The target is a DUF6980 domain-containing protein from Rickettsiales, or possibly one domain of it.

Target sequence: MSFCCGNMEYYVKENKEITYDIHLRYYGLKLADDDSGTVQQLFYCPWCGTKLPKSLELKWVQVLNEEYNIKDPIFDDADKIPSEFYTDEWWKKRDI

The binder is a nanobody, numbered sequentially along its chain rather than by an antibody scheme.

Starting design: EVQLVESGGGLVQAGGSLRLSCVASGITYNSYWMAWYRQPPGNERDWVATIYRGNTKYADSVKGRFTVSRDNAKNTLYLQMNSLEPEDTATYYCWDHSNHIWGQGTLVTVSS

Folding the sequences together gives this model.
């Protein structure tokens, strides 16, 4: 797994300000003062300026619905999701 | 390594209230996608509530009685349980969807 720069790699691994969800390919900025758990999506690396890949959240929901008939994968049905969807396996094997 | 530890379970009379905590230990907690589940004795694990990017959703059986909240400064997810019923008796689990980890559970027993 490679990141766009050394700063992004460091902060993703620290997991304090930056979150990276590999199964959704989602980069987010954690809002420390927001007790609701809000995460602001990052579209560009704040250190090197590289455009980050498109988030797969919508595709993830779509594929789970279409292939596994899982209607509410984020909330009600999250514990029913096949294991490949908790890794990068599902999107790599589909060339997404 | 992140680990989740639930606490706050115990014995409570019907109509009572209890507040469960789920604390991340280890490195700073970062998950925006967390849930509470429960497993009644001898039964399957049931979904209770989820918080996702500041949006909360509840199972119909707990709507209006249970509230999920979090305190990011303390790396803690809470479940406030009010108007408890004997049917709420279960081991309650916290789940971090983003890191794919479960806590070990805390037992809630609601007596009639």
């Amino acid at each position: 797994m490679s990141f766009c720069c050394g700063n992004m790699e460091y902060y993703v691994k620290e997991n304090k300000e930056i979150t990276y969800d590999i199964h959704l390919r989602y980069y987010g900025l954690k809002l420390a003062d927001d007790d609701s758990g809000t995460v602001q999506q990052l579209f560009y690396c704040p250190w090197c300026g590289t455009k980050l890949p498109k988030s797969l959240e919508l595709k993830w929901v779509q594929v789970l619905n279409e292939e596994y008939n899982i209607k509410d994968p984020i909330f009600d049905d999250a514990d029913k999701i096949p294991s490949e969807f908790y890794t990068d396996e599902w999107w790599k094997k589909r060339d997404i | 390594e992140v680990q989740l530890v639930e606490s706050g379970g115990g014995l409570v009379q019907a109509g009572g209230s209890l507040r469960l905590s789920c604390v991340a230990s280890g490195i700073t907690y970062n998950s925006y996608w967390m849930a509470w589940y429960r497993q009644p004795p001898g039964n399957e694990r049931d979904w209770v509530a989820t918080i996702y990017r500041g949006n909360t959703k509840y199972a119909d059986s707990v709507k209006g009685r249970f509230t999920v909240s979090r305190d990011n400064a303390k790396n803690t997810l809470y479940l406030q349980m009010n108007s408890l019923e004997p049917e709420d008796t279960a081991t309650y689990y916290c789940w971090d969807h983003s890191n794919h980890i479960w806590g070990q559970g805390t037992l809630v027993t609601v007596s009639s």

The target's site combines acidic residues (D21, D35, E57, D79) with aromatic and aliphatic ones (Y26, V39, W60, I74, F75, Y86). All structures and binding effects here are computed, not measured. Each step edits the working design, the best binder so far, and is compared with it.

## Step 1

Q: Does Y29->W/K57->W/W95->D damage binding?

A: It does; predicted binding suffers badly, and no reliable pose emerges. CDR2's K57 gives up a salt bridge to target D72, while CDR3's W95, which rests against target A78, D79 and Y86, becomes an acid that D79 may repel. Neither can be separated from the CDR1 edit.

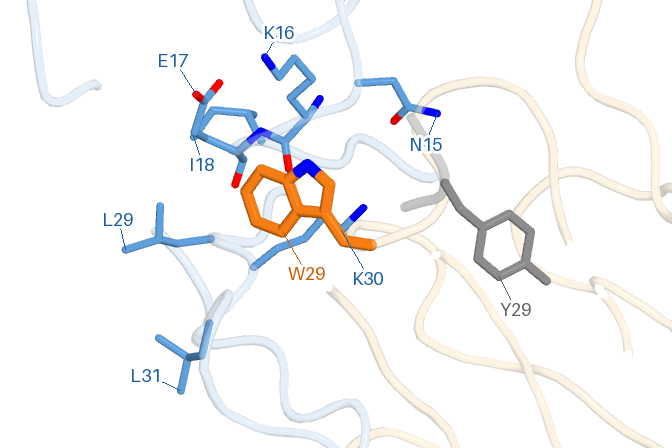
Y29->W overlaid on the earlier pose near target N15 and K30, with the old side chain gray, the new one orange and target residues blue. Throughout, dashed lines are the polar contacts of just the one model drawn; some don't hold up in repeat predictions, and the text doesn't count them.

## Step 2

Q: Would N30->F/R53->L/H97->T be worth keeping?

A: No, predicted binding declines, and the pose is uncertain. Leucine cannot reproduce the salt bridge from CDR2's R53 to target E57, a plausible cause. The step also removes the H97 ring that meets target W60 and Y86.

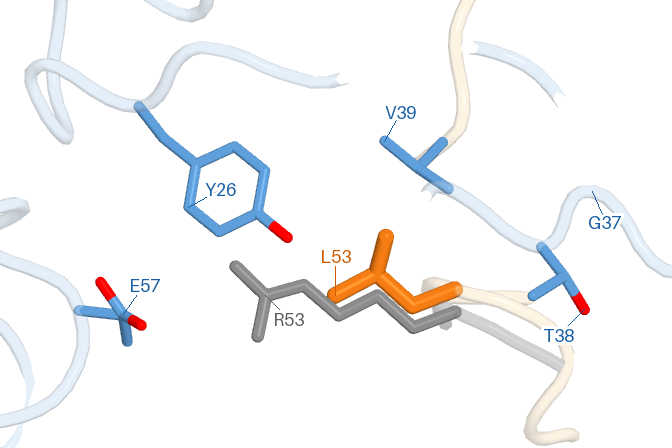
R53->L beside target Y26, V39 and E57.

## Step 3

Q: Could you tell me whether Y32->P/H97->R improves affinity?

A: Yes, predicted affinity improves. In CDR1, proline keeps contact with target V39 but loses tyrosine's hydrogen bond to target D21. In CDR3, arginine trades contacts with target W60 and Y86 for A78 and hydrogen bonds to the P73 and I74 backbone. Binder T50 also gains a bond to the backbone of target F75. Both edits carry forward and share the credit.

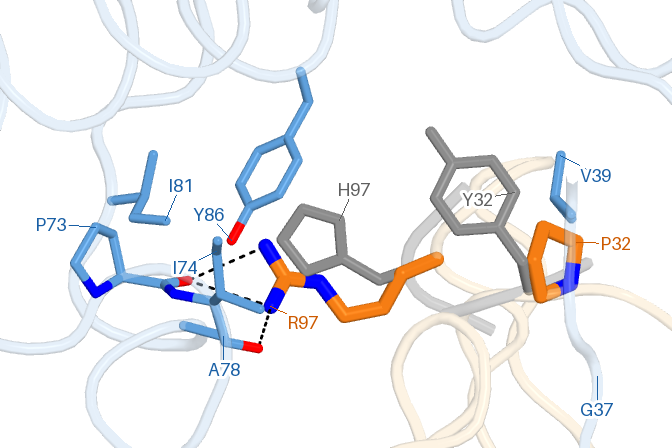
Y32->P/H97->R with target V39, P73, I74 and A78.

## Step 4

Q: Does P32->L/K57->P/R97->S harm binding?

A: It does; predicted binding falls sharply, with no dependable pose. Serine is probably too short for R97's bonds to the target backbone, and proline cannot replace K57's salt bridge. Individual blame is unresolved.

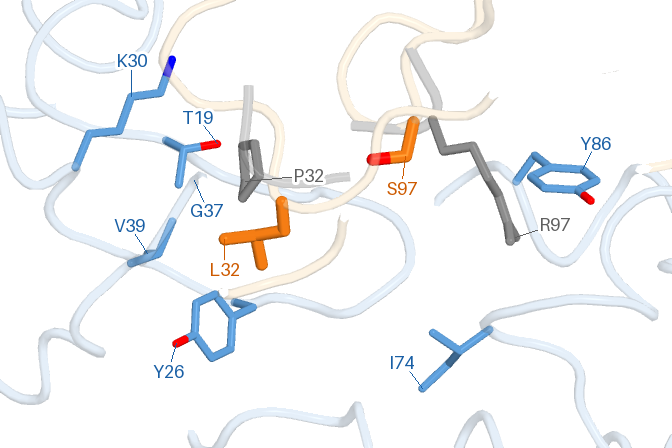
P32->L/R97->S overlaid on the earlier pose near target V39, I74 and Y86.

## Step 5

Q: If W33->I were adopted, would binding benefit?

A: No, modelled binding declines steeply, and the binder cannot be placed reliably. CDR1's W33 lies against target H23, L24, W60 and I74 and hydrogen-bonds to the I74 backbone. Isoleucine has neither that breadth nor a side-chain donor, which seems to matter in this design.

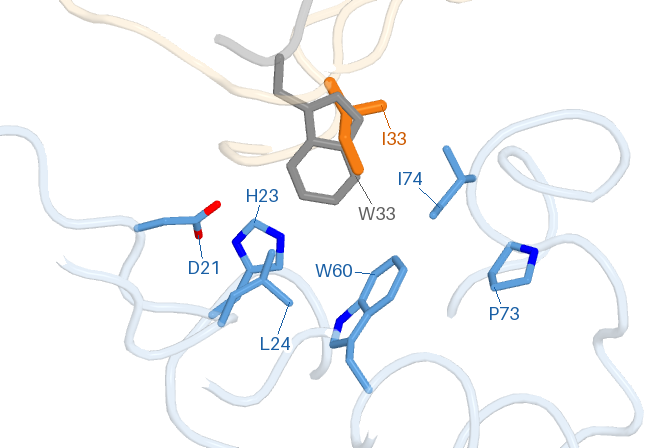
W33->I among target H23, L24, W60 and I74.

## Step 6

Q: Does P32->L improve affinity?

A: No, predicted affinity drops. Leucine keeps target V39 and also reaches T19 and G37, so the contacts do not explain the loss. Proline's rigidity may help shape CDR1.

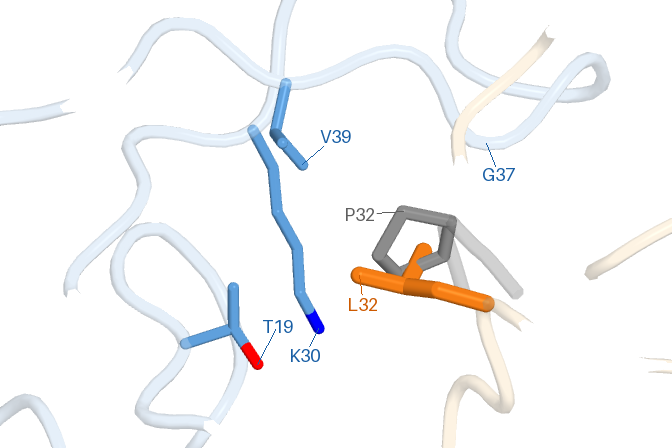
P32->L beside target T19, G37 and V39.

## Step 7

Q: Is W33->I/K57->Y/S98->N damaging to binding?

A: It isn't; predicted binding improves greatly, and all three edits carry forward. I33 only grazes target D21, Y57 keeps target F75 without the D72 salt bridge, and N98 lightly brushes target T19 and D21. Elsewhere some contacts are lost, but binder R53 gains a salt bridge to target D21, P32 reaches target T19, and Y37 replaces T50 in bonding to the target's F75 backbone. Since W33->I fares badly alone, its companions apparently let the interface settle differently.

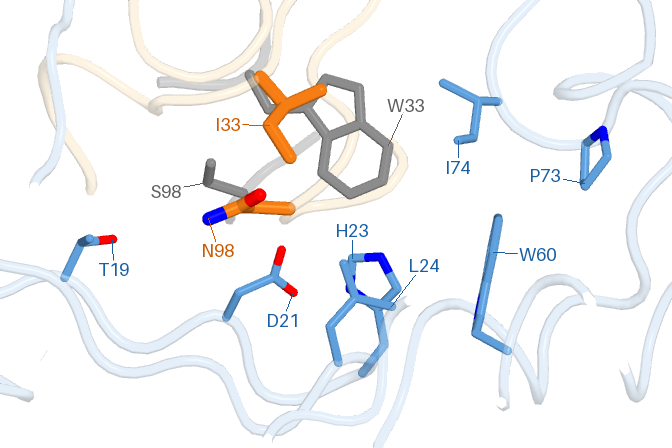
W33->I/S98->N with target T19, D21, W60 and I74.

## Step 8

Q: Is N55->T worth keeping?

A: Not especially; predicted binding barely changes. Neither residue at this CDR2 position steadily touches the target. Binder Y52 loses its hydrogen bond to target E57 at little apparent cost. N55 stays.

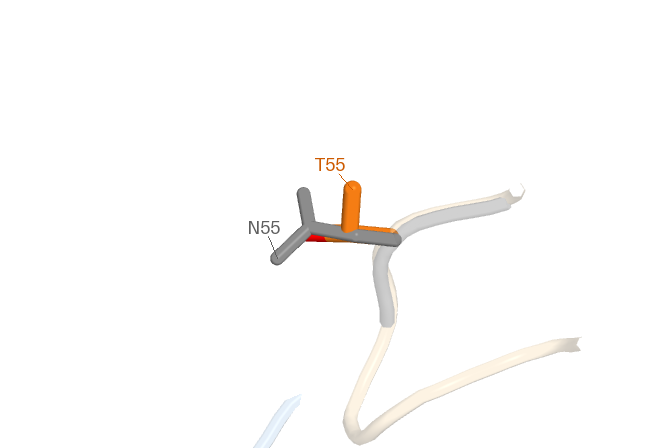
N55->T, with no target residue close enough to draw.

## Step 9

Q: Would you tell me whether R53->W/H100->M raises affinity?

A: No, computed affinity drops sharply, leaving no trustworthy pose. R53 bridges target D21 and E57 while lying against Y26 and V39, and tryptophan offers bulk without the charge. The loss of CDR3's H100 ring beside target Y86 may contribute.

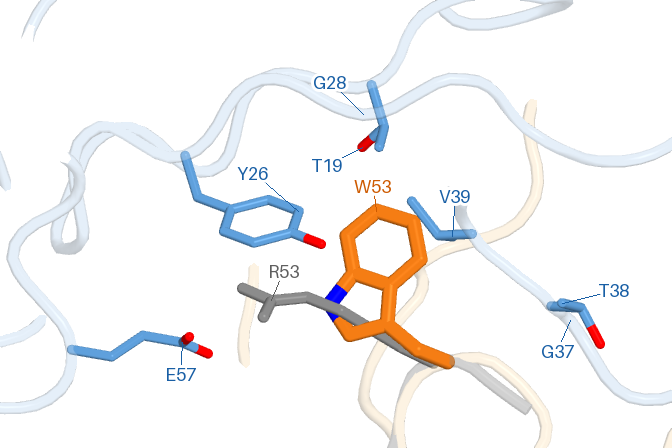
R53->W overlaid on the earlier pose near target Y26, V39 and E57.

## Step 10

Q: Does R97->V damage binding?

A: It does; predicted binding suffers heavily, and no clear pose remains. By now R97 hydrogen-bonds to target H23 and lies against W60 and Y86. This lone edit suggests that the position needs reach or polar groups, both of which valine lacks.

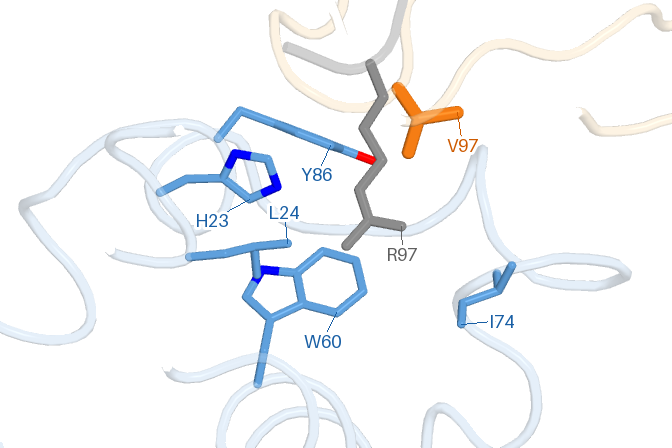
R97->V near target H23, W60 and Y86.

## Step 11

Q: If Y29->F/R53->Y/N98->K were adopted, would it be worth keeping?

A: No, predicted binding declines severely, without a credible pose. Tyrosine cannot form R53's salt bridges to target D21 and E57, a likely cost. Binder Y29 bonds to target K30 through its backbone and N98 makes only light contact, but neither edit can be cleared.

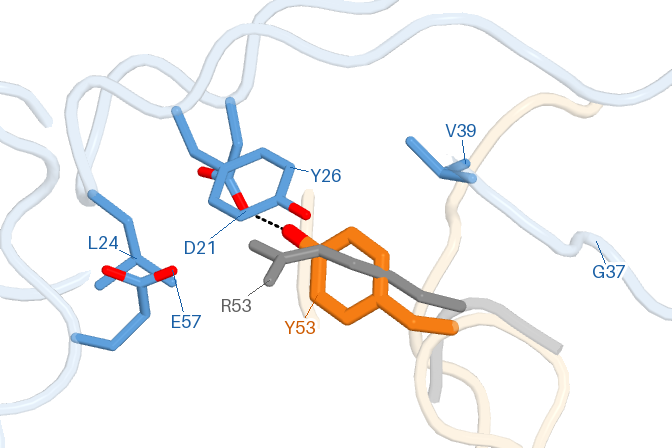
R53->Y beside target D21, Y26 and E57.

## Step 12

Q: Does N30->F/G54->Y improve affinity?

A: No, expected affinity drops greatly, and the pose is unresolved. CDR2's G54 makes backbone-to-backbone hydrogen bonds with target S36 and G37, a close approach that tyrosine could obstruct. Binder N30 only skims target K30, though its replacement may also matter.

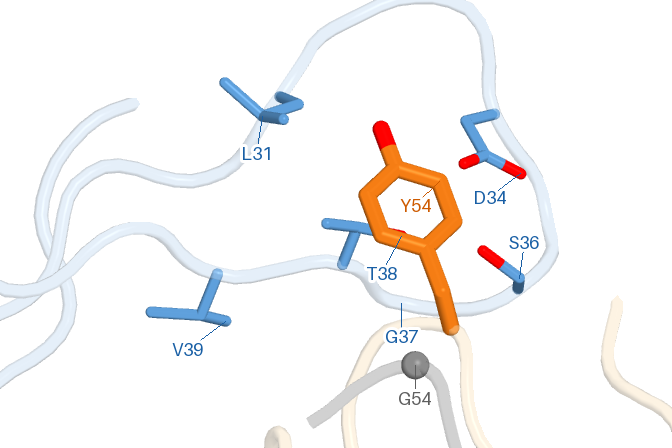
G54->Y overlaid on the earlier pose near target S36 and G37.

## Step 13

Q: Can you assess whether N30->D/R97->F damages binding?

A: It does; modelled binding is far weaker, with no convincing pose. Phenylalanine might suit target W60 and Y86, but it cannot keep arginine's hydrogen bond to target H23. The new acid in CDR1 is another possible cause.

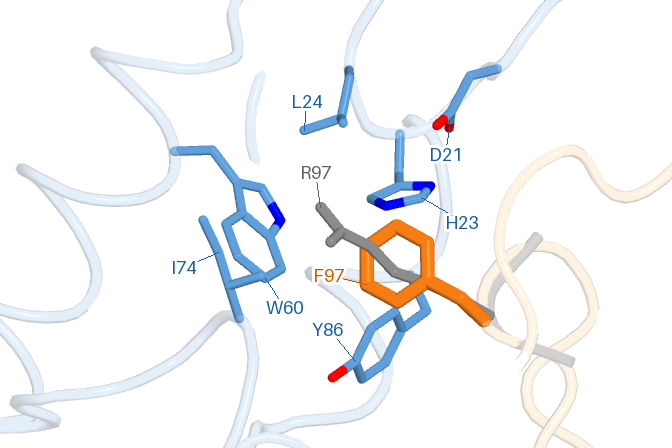
R97->F overlaid on the earlier pose near target H23, W60 and Y86.

## Step 14

Q: Would N30->W/G54->T/R97->T be worth adopting?

A: No, predicted binding declines sharply, and no firm placement emerges. A branched residue at binder position 54 may disturb the pairing with target S36 and G37, and threonine at 97 probably falls short of target H23. Tryptophan's effect at 30 cannot be separated out.

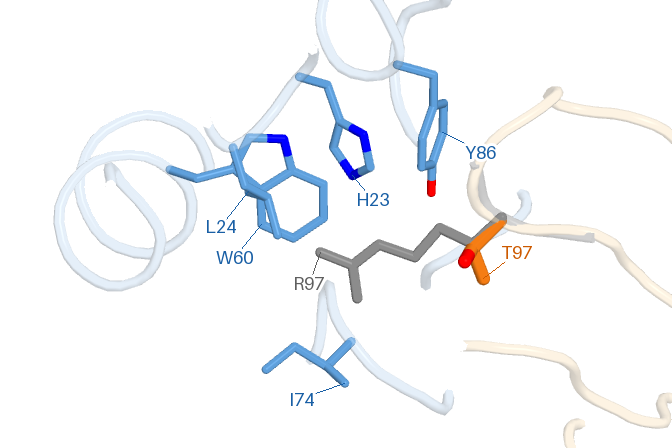
R97->T overlaid on the earlier pose near target H23, W60 and Y86.

## Step 15

Q: Could you tell me whether Y29->L improves affinity?

A: Yes, predicted affinity improves, and the edit carries forward. Y29's backbone bond to target K30 goes, and leucine makes no lasting target contact. Neighbouring N30 gains a hydrogen bond to the backbone of target N15, while R97 loses touch with target W60. The benefit may be indirect, through a repositioned CDR1.

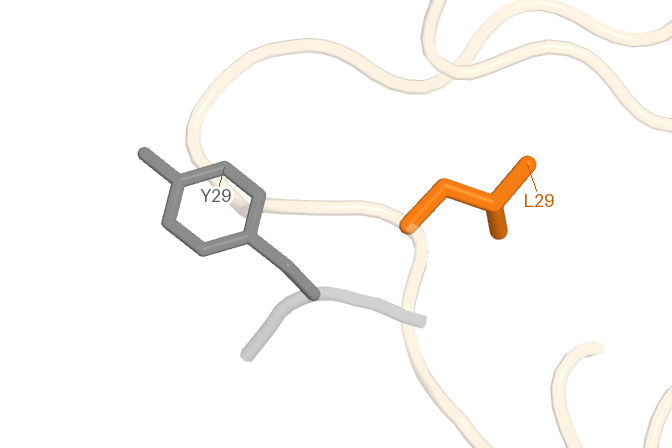
Y29->L, with no target residue near enough to show.

## Step 16

Q: Does Y52->N/N98->F hurt binding?

A: It does; predicted binding suffers badly, and the pose is unreliable. CDR2 loses the ring that meets target I74, and N98, now hydrogen-bonded to target D21, becomes a residue that cannot keep that bond. Either could be responsible.

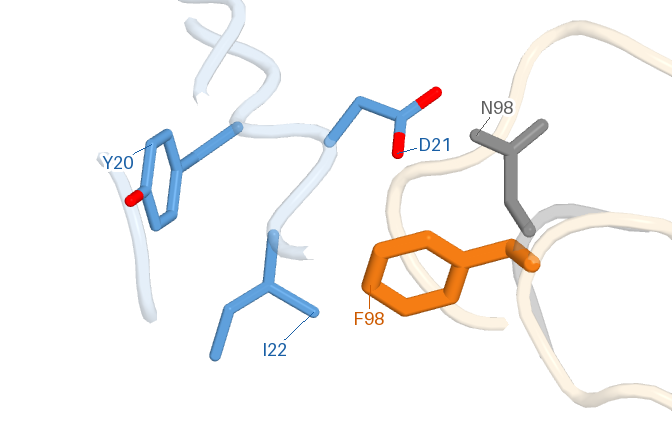
N98->F overlaid on the earlier pose near target D21.

## Step 17

Q: Is I51->V worth keeping?

A: Not especially; predicted binding is about the same. Both side chains at this CDR2 position only graze target S36, so trimming one carbon plausibly matters little. I51 stays.

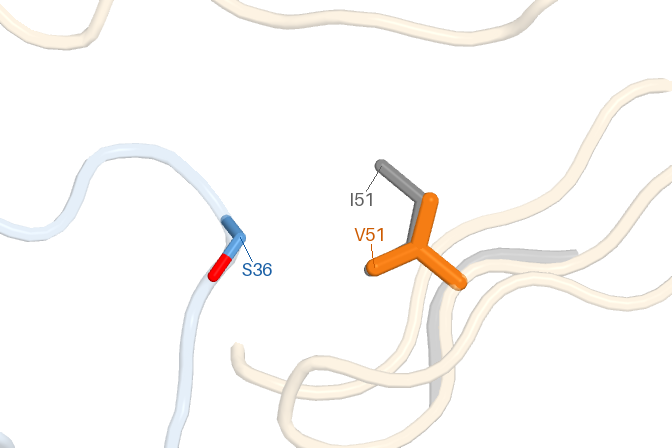
I51->V beside target S36.

## The resulting binder

The best design comes from step 15 and carries Y29->L/Y32->P/W33->I/K57->Y/H97->R/S98->N. It is predicted to bind far better than the start, with a confidently modelled interface.

Final design: EVQLVESGGGLVQAGGSLRLSCVASGITLNSPIMAWYRQPPGNERDWVATIYRGNTYYADSVKGRFTVSRDNAKNTLYLQMNSLEPEDTATYYCWDRNNHIWGQGTLVTVSS

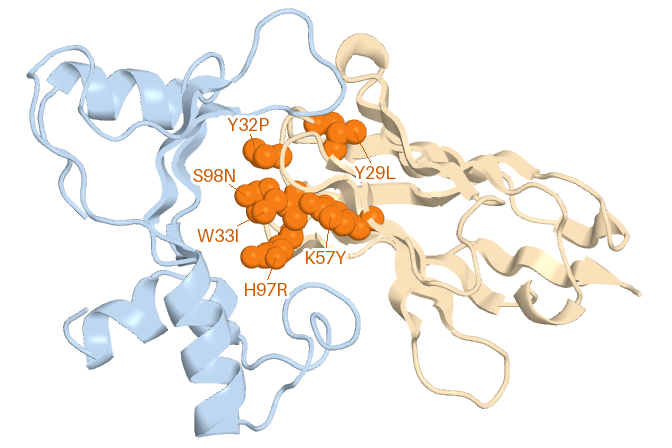
The final complex, with the target pale blue, the binder pale orange and side chains that differ from the start as orange spheres.

## What the target wants

The predictions favor a long, positive side chain at binder position 53, between target D21 and E57, and glycine at 54 against the target's S36 and G37 backbone. They also favor N30 bonding to target N15 and N98 to target D21. Edits at 30, 53 and 54 are tested only in combinations, so their roles are inferred. Single edits give firmer support for arginine over valine at 97, proline over leucine at 32 and leucine over tyrosine at 29.

Binder aromatics cover much of the remaining site: W47, Y52 and Y57 meet target I74 or F75, W95 and H100 meet target Y86, and W102 meets target D79. Binder positions 51 and 55 tolerate the conservative swaps tried.

The predictions argue against removing the charge at 53, adding bulk at 54, or shortening 97 or making it hydrophobic. They favor isoleucine at 33 when it arrives with Y57 and N98, but not as a lone edit.